Biochemist: The target is the non-heme iron oxygenase ferredoxin subunit from Variovorax, possibly just one domain of it: MTVRLCQWSDVLEGIPLRVVGPRSRQLAVFRVGEEVYVTEAACTHGRAWLTEGGQQGHHVHCPLHGGVFDVRTGASVSPPCTVALRTYRARVEAGFVNLAAEPTETR

The starting nanobody, numbered sequentially along its chain, is: EVQLVESGGGLVQAGGSLRLSCAASGSISSISKMGWYRQAPGKQRVVVASISNSGTTFYSNSVKGRFTISRDNAKNTVYLQMNSLKPEDTAVYYCWLRDESGRLYWGQGTQVTVSS

This is the structural model for those sequences.
């Protein structure tokens, strides 16, 4: 089963979109060119939404302390964040961003 | 039914400054974020800066330290102060607005040309 998250036209490269996913989870949707990436929206370091910070390429910046994550893997790129983001497999279908039936990684 | 109108573009010599404005009008419920994108000739639109309703700002690496985004909540207006302009800053600059539902609205664009 797949879950529709948002319209693809609402996903702006550099300005990630926060959406509500399954079980009311707060997810962040990122665009890089024609690629879509989905992570949990909460920064793992502290209580902040990653979507409030911003995106440069495959890197998302936490607004609190400047922590950086790679949206492809969820991996922390710089301190102070050391815990990776949970990522979700997603794809663009018929103008919408959909989650795949199963998560790609557990971090 | 939201309209965005940019102003303030123009021609300026390298090292100069410009201030862009973008006013939002129409049936605006709640603004989540506002910001600027730019598109140089033959290139894709890329983010320049954004500001959230709480005042959190973000700048692309290419403009950080030179550009400042601000907003006037009473007027639903966002500004971009562009200092130390370089020829590579030449582009059409687009204002954008994201409402509380996540919907994006775009302005018509304003041309900025930085001559050497």

Structural biologist: Every structure and binding outcome here is computed rather than measured.

Biochemist: In the binder, T56 of CDR2 grazes target E52 and P63, while R98 of CDR3 hydrogen-bonds to the backbone of target D10 and I15 and rests against L17. Would T56A with R98S be a step backward?

Structural biologist: Yes, predicted binding worsens greatly, and no reliable pose emerges. Serine is probably too short to reach those backbone groups, though T56A may contribute. The starting design remains the baseline.

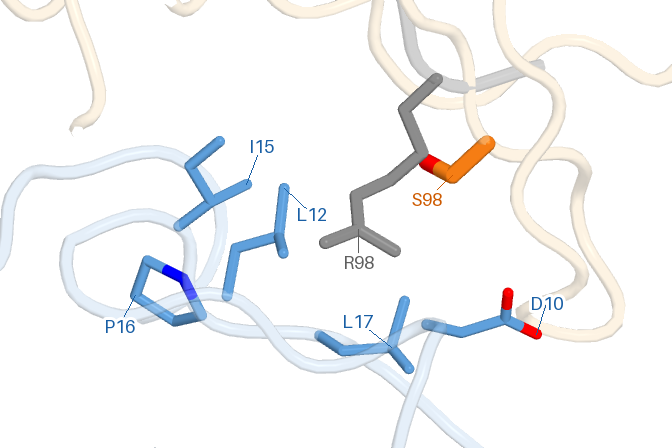
R98S near target D10, I15 and L17, with the old side chain gray, the new one orange and target residues blue. Dashes in these pictures mark polar contacts in a single prediction; the discussion ignores those that don't recur across predictions.

Biochemist: Next come T56I and, in CDR3, L104I. L104 touches target D10 and L12 and makes a backbone hydrogen bond to D10. Is predicted binding tightened or loosened?

Structural biologist: Tightened, by the look of the prediction. I56 now nestles against target E52 and P63, while I104 keeps only L12. Isoleucine's larger nonpolar surface may suit the proline ring, but either mutation could be responsible. Both enter the baseline.

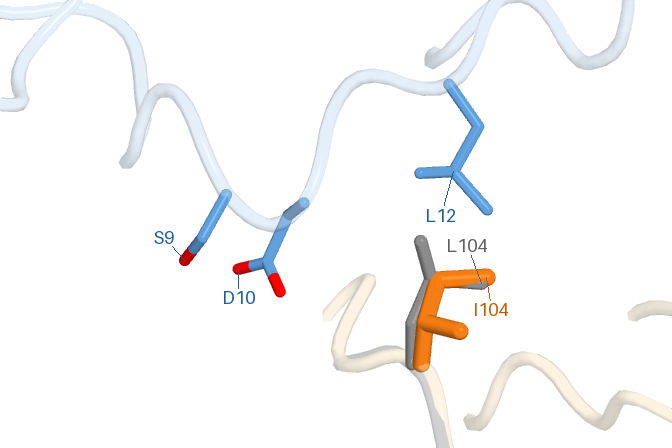
L104I beside target S9, D10 and L12.

Biochemist: K33 in CDR1 hydrogen-bonds to the backbone of target T51 and G53 and leans on E52. F58 in CDR2 covers target G53, G54, Q55 and H61. Suppose K33T and F58H were present. Would this be expected to become a poorer binder?

Structural biologist: Yes, a much poorer one in the model. T33 makes no lasting contact, and H58 keeps only the glycines. Binder S52 and I56 lose target E52, and binder N61 loses its backbone bond to target Q56. Shorter side chains seem to loosen this whole side.

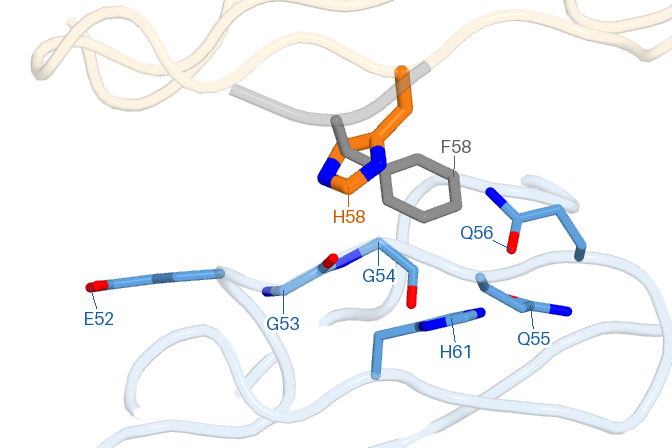
F58H with target G53, G54, Q55 and H61.

Biochemist: Back at F58, try F58D with G102V, where the CDR3 glycine only brushes target D10 and L17. I claim they would impair predicted recognition. True?

Structural biologist: True, predicted recognition is severely impaired, with no dependable pose. The target's glycines expose a flat stretch of backbone that plausibly suits a ring better than a carboxylate, although the valine may also matter.

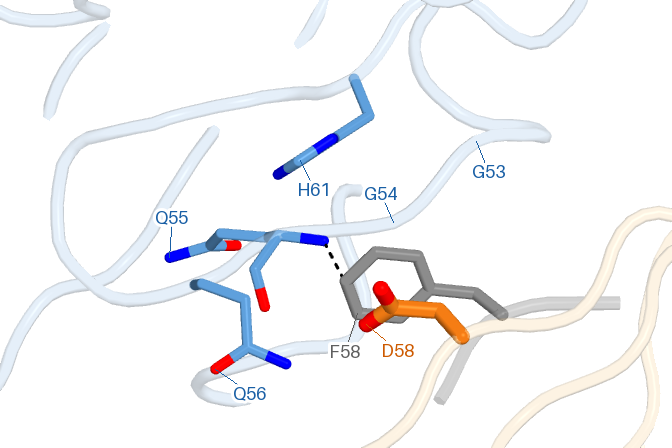
F58D near target G53, G54, Q55 and H61.

Biochemist: In this baseline, R98 bonds to the backbone of target P16 as well as D10 and I15. How would modelled binding shift if the binder took on R98Q along with F58D?

Structural biologist: It would likely weaken sharply, and the model cannot place the binder with confidence. Glutamine donates hydrogen bonds but lacks arginine's reach and charge. With the F58 ring also gone, the blame cannot be divided.

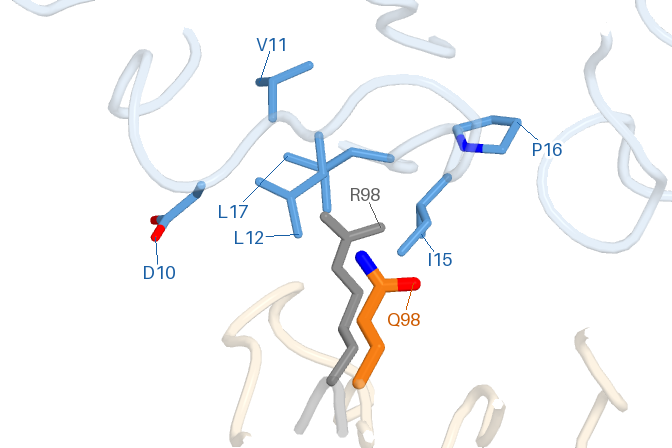
R98Q near target D10, I15, P16 and L17.

Biochemist: I56 lies against target E52 and P63. Is the binder predicted to bind better or worse after I56N plus R98W, again replacing that backbone-bonding arginine?

Structural biologist: Far worse, the prediction says, with no credible pose. A rigid indole probably cannot reproduce arginine's fan of hydrogen bonds, and asparagine gives up nonpolar surface.

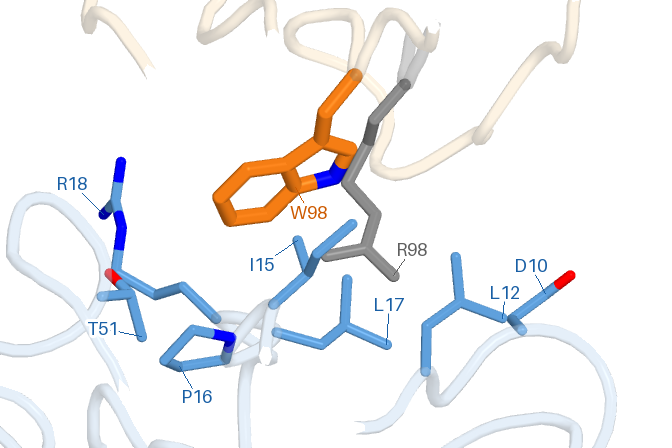
R98W near target D10, I15, P16 and L17.

Biochemist: Take K33 on the target's T51–G53 stretch and F58 over the neighboring glycines. Would K33R with F58T be a step backward?

Structural biologist: No, the prediction is more like standing still. T58 touches only target G54, and binder S52, I56 and N61 each lose a contact. However, R33 forms a salt bridge with target E52, and framework V47 gains target I15, which may compensate. The baseline stays.

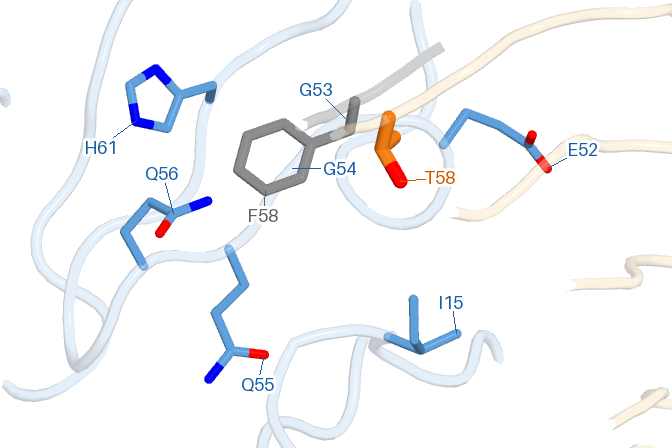
F58T with target G53, G54, Q55 and H61.

Biochemist: Binder S54 in CDR2 skims target E52, and W96 in CDR3 sits on target I15. With S54G and W96Y, is computed binding tightened or loosened?

Structural biologist: Seemingly neither, in the model. The glycine makes no stable contact, while Y96 still meets target I15, now joined by binder R98. One aromatic ring appears to stand in for another. Neither mutation is kept.

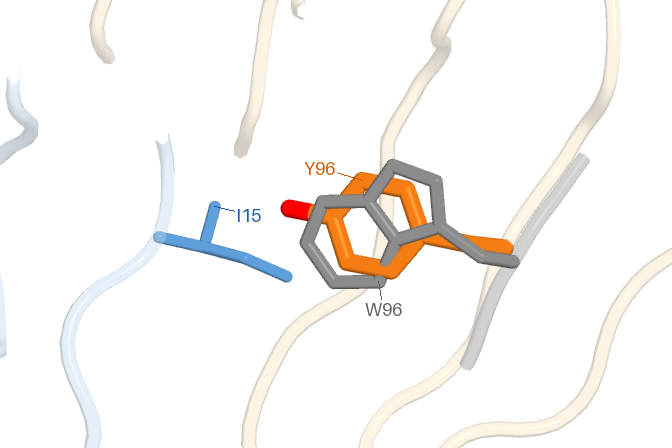
W96Y beside target I15.

Biochemist: Binder S52 in CDR2 hydrogen-bonds to target E52, and I104 touches target L12. Suppose S52F and I104V were present. Would you expect a poorer binder?

Structural biologist: Yes, it is predicted to be much poorer. V104 touches target D10 and L12 and restores the backbone bond to D10. But F52 presses on target T51 and E52 without a hydrogen bond, and binder K33 shifts from target E52 and G53 toward I15 and P16. I suspect the ring crowds the lysine.

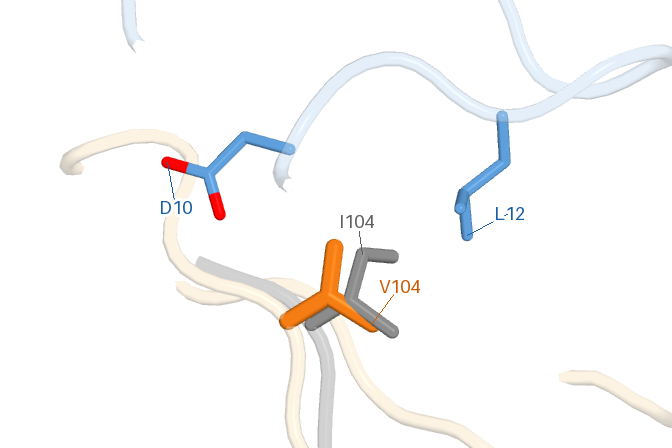
I104V beside target D10 and L12.

Biochemist: R103 in CDR3 only flanks target D10, whereas R98 bonds to that loop's backbone. R98F with R103H would impair modelled recognition. True?

Structural biologist: True, and badly so in the prediction, which settles on no trustworthy pose. Phenylalanine offers backbone carbonyls no hydrogen bond, and removing both arginines takes positive charge away from near the aspartate.

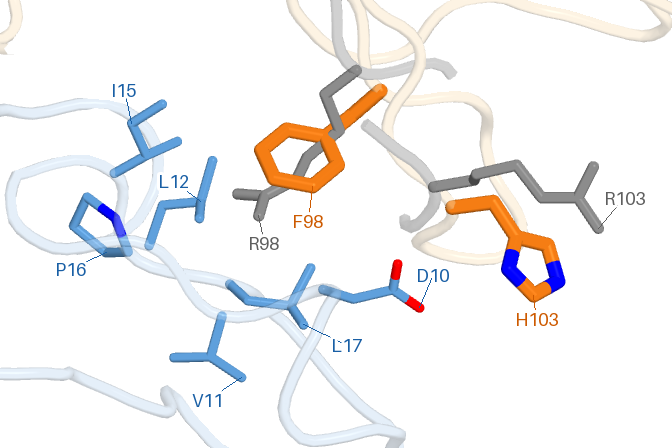
R98F and R103H near target D10, I15, P16 and L17.

Biochemist: How would predicted binding shift with S52N and R98W, replacing the partners of target E52 and the D10–P16 loop?

Structural biologist: It would likely weaken drastically, again without a convincing pose. R98W has now fared this way with different companions, which points toward it and leaves S52N hard to judge.

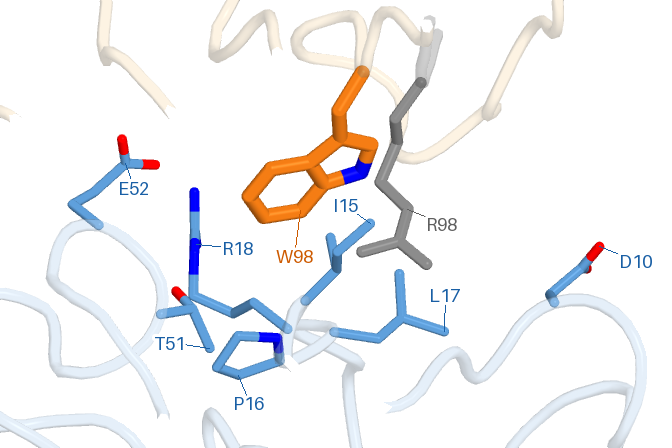
R98W near target D10, I15, P16 and R18.

Biochemist: Would the binder be expected to bind better or worse after F58P, at the ring covering the target's glycines, and G102F, at the fringe of target D10 and L17?

Structural biologist: Worse, apparently, in the computed complex. F102 gains target D10, L17 and V19, but P58 gives up target Q55 and H61, and binder K33 loses target E52 and G53. New contact at the edge seems not to repay those losses.

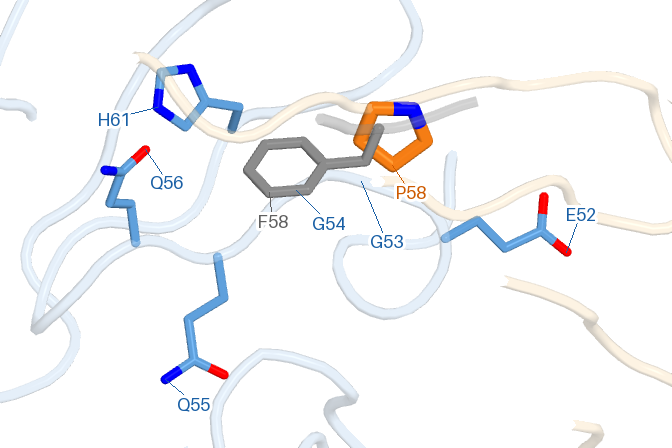
F58P with target G53, G54, Q55 and H61.

Biochemist: Binder N53 in CDR2 has no regular partner, while K33 holds the backbone of target T51 and G53. Would K33R with N53S be a step backward?

Structural biologist: Yes, modelled binding worsens. S53 remains unengaged, R33 bonds only to the backbone of target E52, and binder S52 loses its bond to that glutamate. The earlier salt bridge is absent, so arginine's fit may depend on its surroundings.

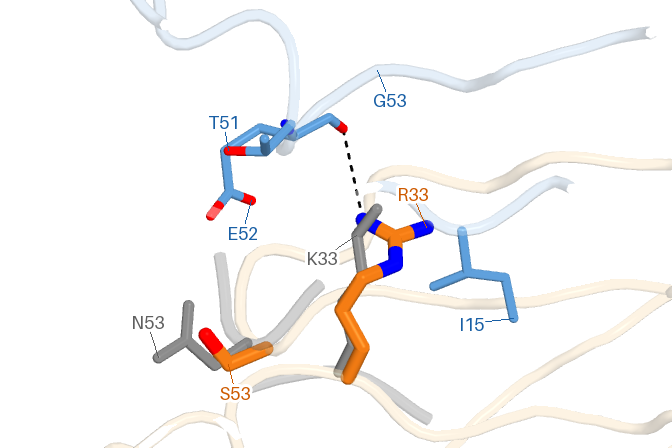
K33R and N53S near target T51, E52 and G53.

Biochemist: W96 rests on target I15, and G102 lies just beside target D10 and L17. With W96Q and G102Y, is modelled binding tightened or loosened?

Structural biologist: Greatly loosened, going by the prediction. Q96 moves to target L12, Y102 meets L17 and bonds to the backbone of R18, and binder K33 slips off target E52. As with G102F, a ring here may nudge the binder out of position, though W96Q clouds that reading.

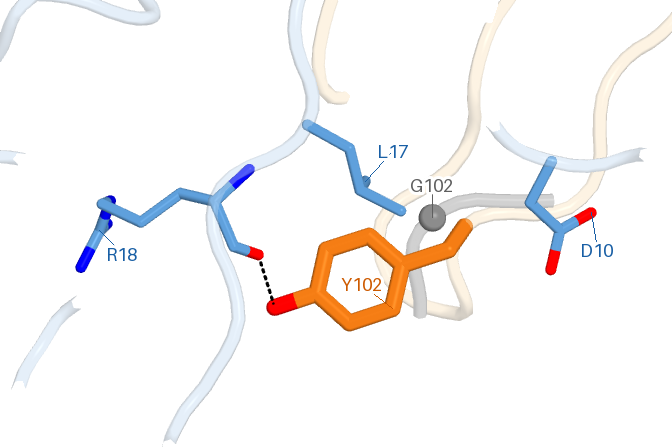
G102Y near target D10, L17 and R18.

Biochemist: Return to the arginines by target D10. Suppose R98L and R103H were present. Would the prediction be for a poorer binder?

Structural biologist: Yes, a poorer one is expected. L98 merely grazes target I15, P16 and L17, H103 has no steady partner, and binder S52 loses its bond to target E52. The drop is smaller than with R98F and the same R103H, so leucine seems easier to accommodate, though it cannot replace the hydrogen bonds.

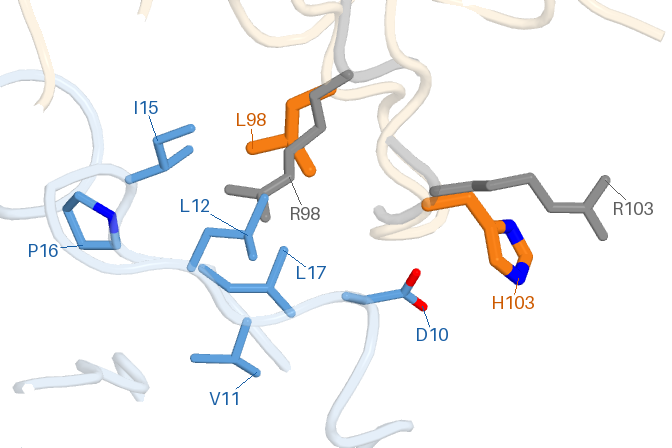
R98L and R103H near target D10, I15, P16 and L17.

Biochemist: Binder S52 bonds to target E52, and R103 hardly reaches target D10. S52Y with R103Y would impair computed recognition. True?

Structural biologist: True, the predicted loss is large, and no pose is reliable. Together with S52F, this suggests little room for a ring at binder position 52, although neither was tried alone.

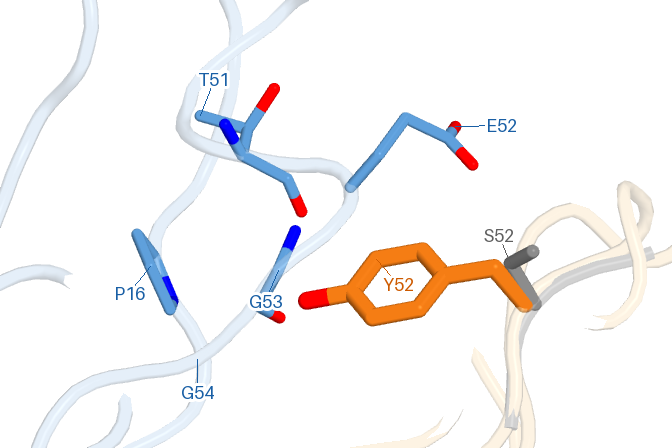
S52Y laid onto the baseline's pose, near target T51, E52 and G53.

Biochemist: W96 contacts target I15, and I104 contacts target L12. How would computed binding shift if the binder took on W96Q and I104V?

Structural biologist: It would probably strengthen, the model says. Q96 and V104 both meet target L12, and V104 touches D10 with its backbone bond restored. Binder S50 gains target I15, and K33 adds a bond to the backbone of target E52. Smaller side chains may let the surfaces settle closer. Both join the baseline, and their earlier setbacks now seem more attributable to G102Y and S52F.

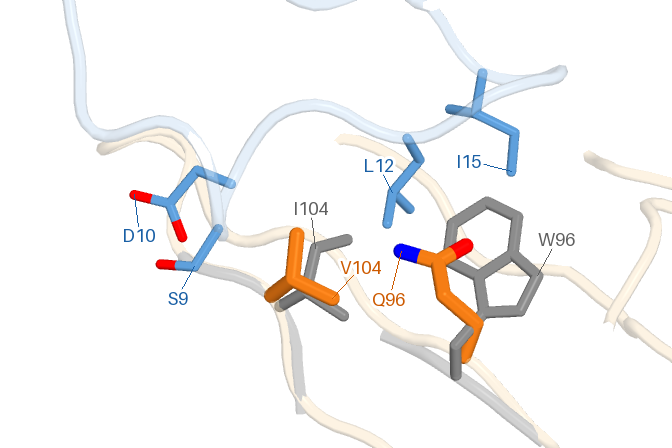
W96Q and I104V near target D10, L12 and I15.

Biochemist: K33 now touches target I15 and bonds to the backbone of T51, E52 and G53, while Q96 meets target L12. Is the binder predicted to bind better or worse after K33R and Q96W?

Structural biologist: Much worse, by prediction. R33 leans on target E52 and bonds only to T51. W96 returns to target I15, and R98 regains P16, but binder Y37 loses target L12, S50 loses I15, and V104 loses its bond to D10. The added bulk plausibly undoes the closer fit.

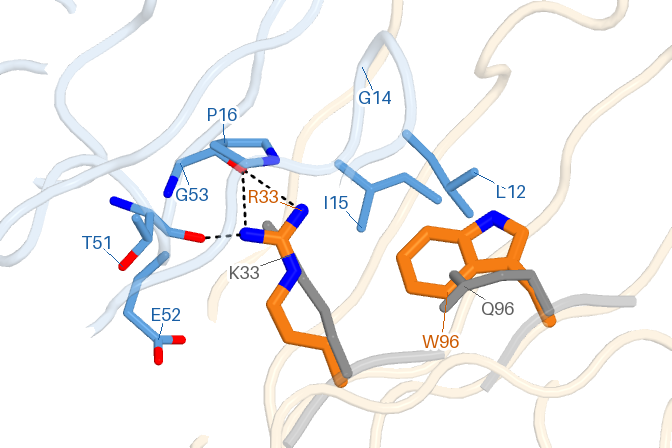
K33R and Q96W near target L12, I15, T51 and E52.

Biochemist: S32 in CDR1 has no consistent contact, and F58 lies on target G54, Q55 and H61. Would S32K with F58T be a step backward?

Structural biologist: Yes, predicted binding worsens sharply, with no secure pose. F58T was tolerated alongside K33R, so perhaps it needs that salt bridge, or perhaps the new lysine interferes. These mutations are dropped too.

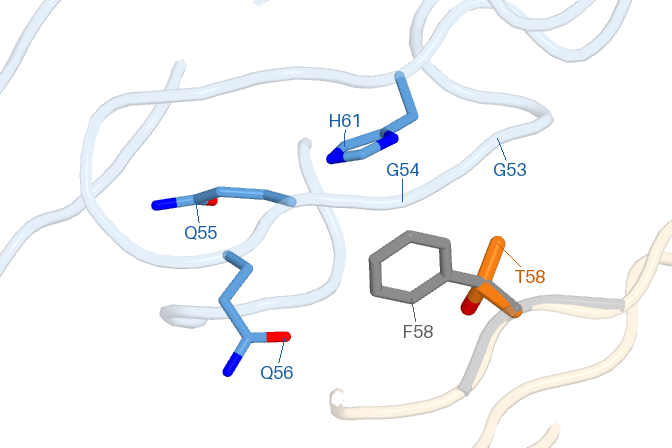
F58T laid onto the baseline's pose, near target G54, Q55 and H61.

Biochemist: Which design comes out best?

Structural biologist: The one carrying T56I, W96Q and L104V relative to the start. It is predicted to bind far better, with moderate confidence in its interface. Its sequence is: EVQLVESGGGLVQAGGSLRLSCAASGSISSISKMGWYRQAPGKQRVVVASISNSGITFYSNSVKGRFTISRDNAKNTVYLQMNSLKPEDTAVYYCQLRDESGRVYWGQGTQVTVSS

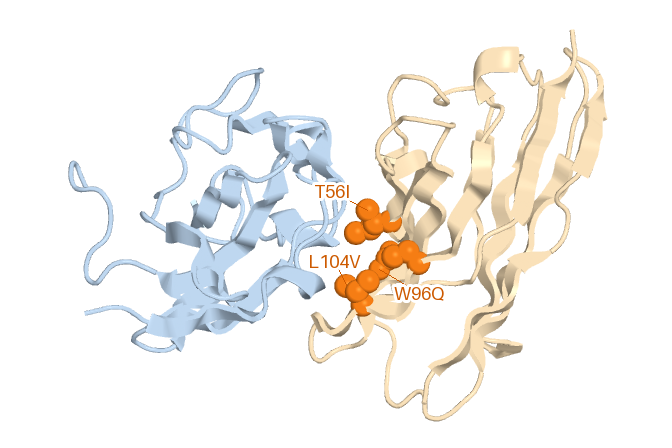
The final complex, with the target pale blue, the binder pale orange and side chains that differ from the start as orange spheres.

Biochemist: So what does this target want from a binder?

Structural biologist: The predictions favor long hydrogen-bond donors that reach its exposed backbone: R98 for target D10 and I15, and K33 for target T51 through G53. Around target L12 and I15, they favor the compact pairing of Q96 and V104, supported by binder Y37, S50 and W106, with V47 against target G14.

On the other side, they favor a small polar S52 for target E52, a nonpolar I56 against target E52 and P63, and the F58 ring over target G54, Q55 and H61, with binder N61 holding target Q56.

They argue against replacing R98, putting rings at binder positions 52 or 102, or giving up F58 without compensation, and arginine is an unreliable substitute for K33. Because the mutations came in pairs, these preferences are inferences, firmest where a pattern recurs.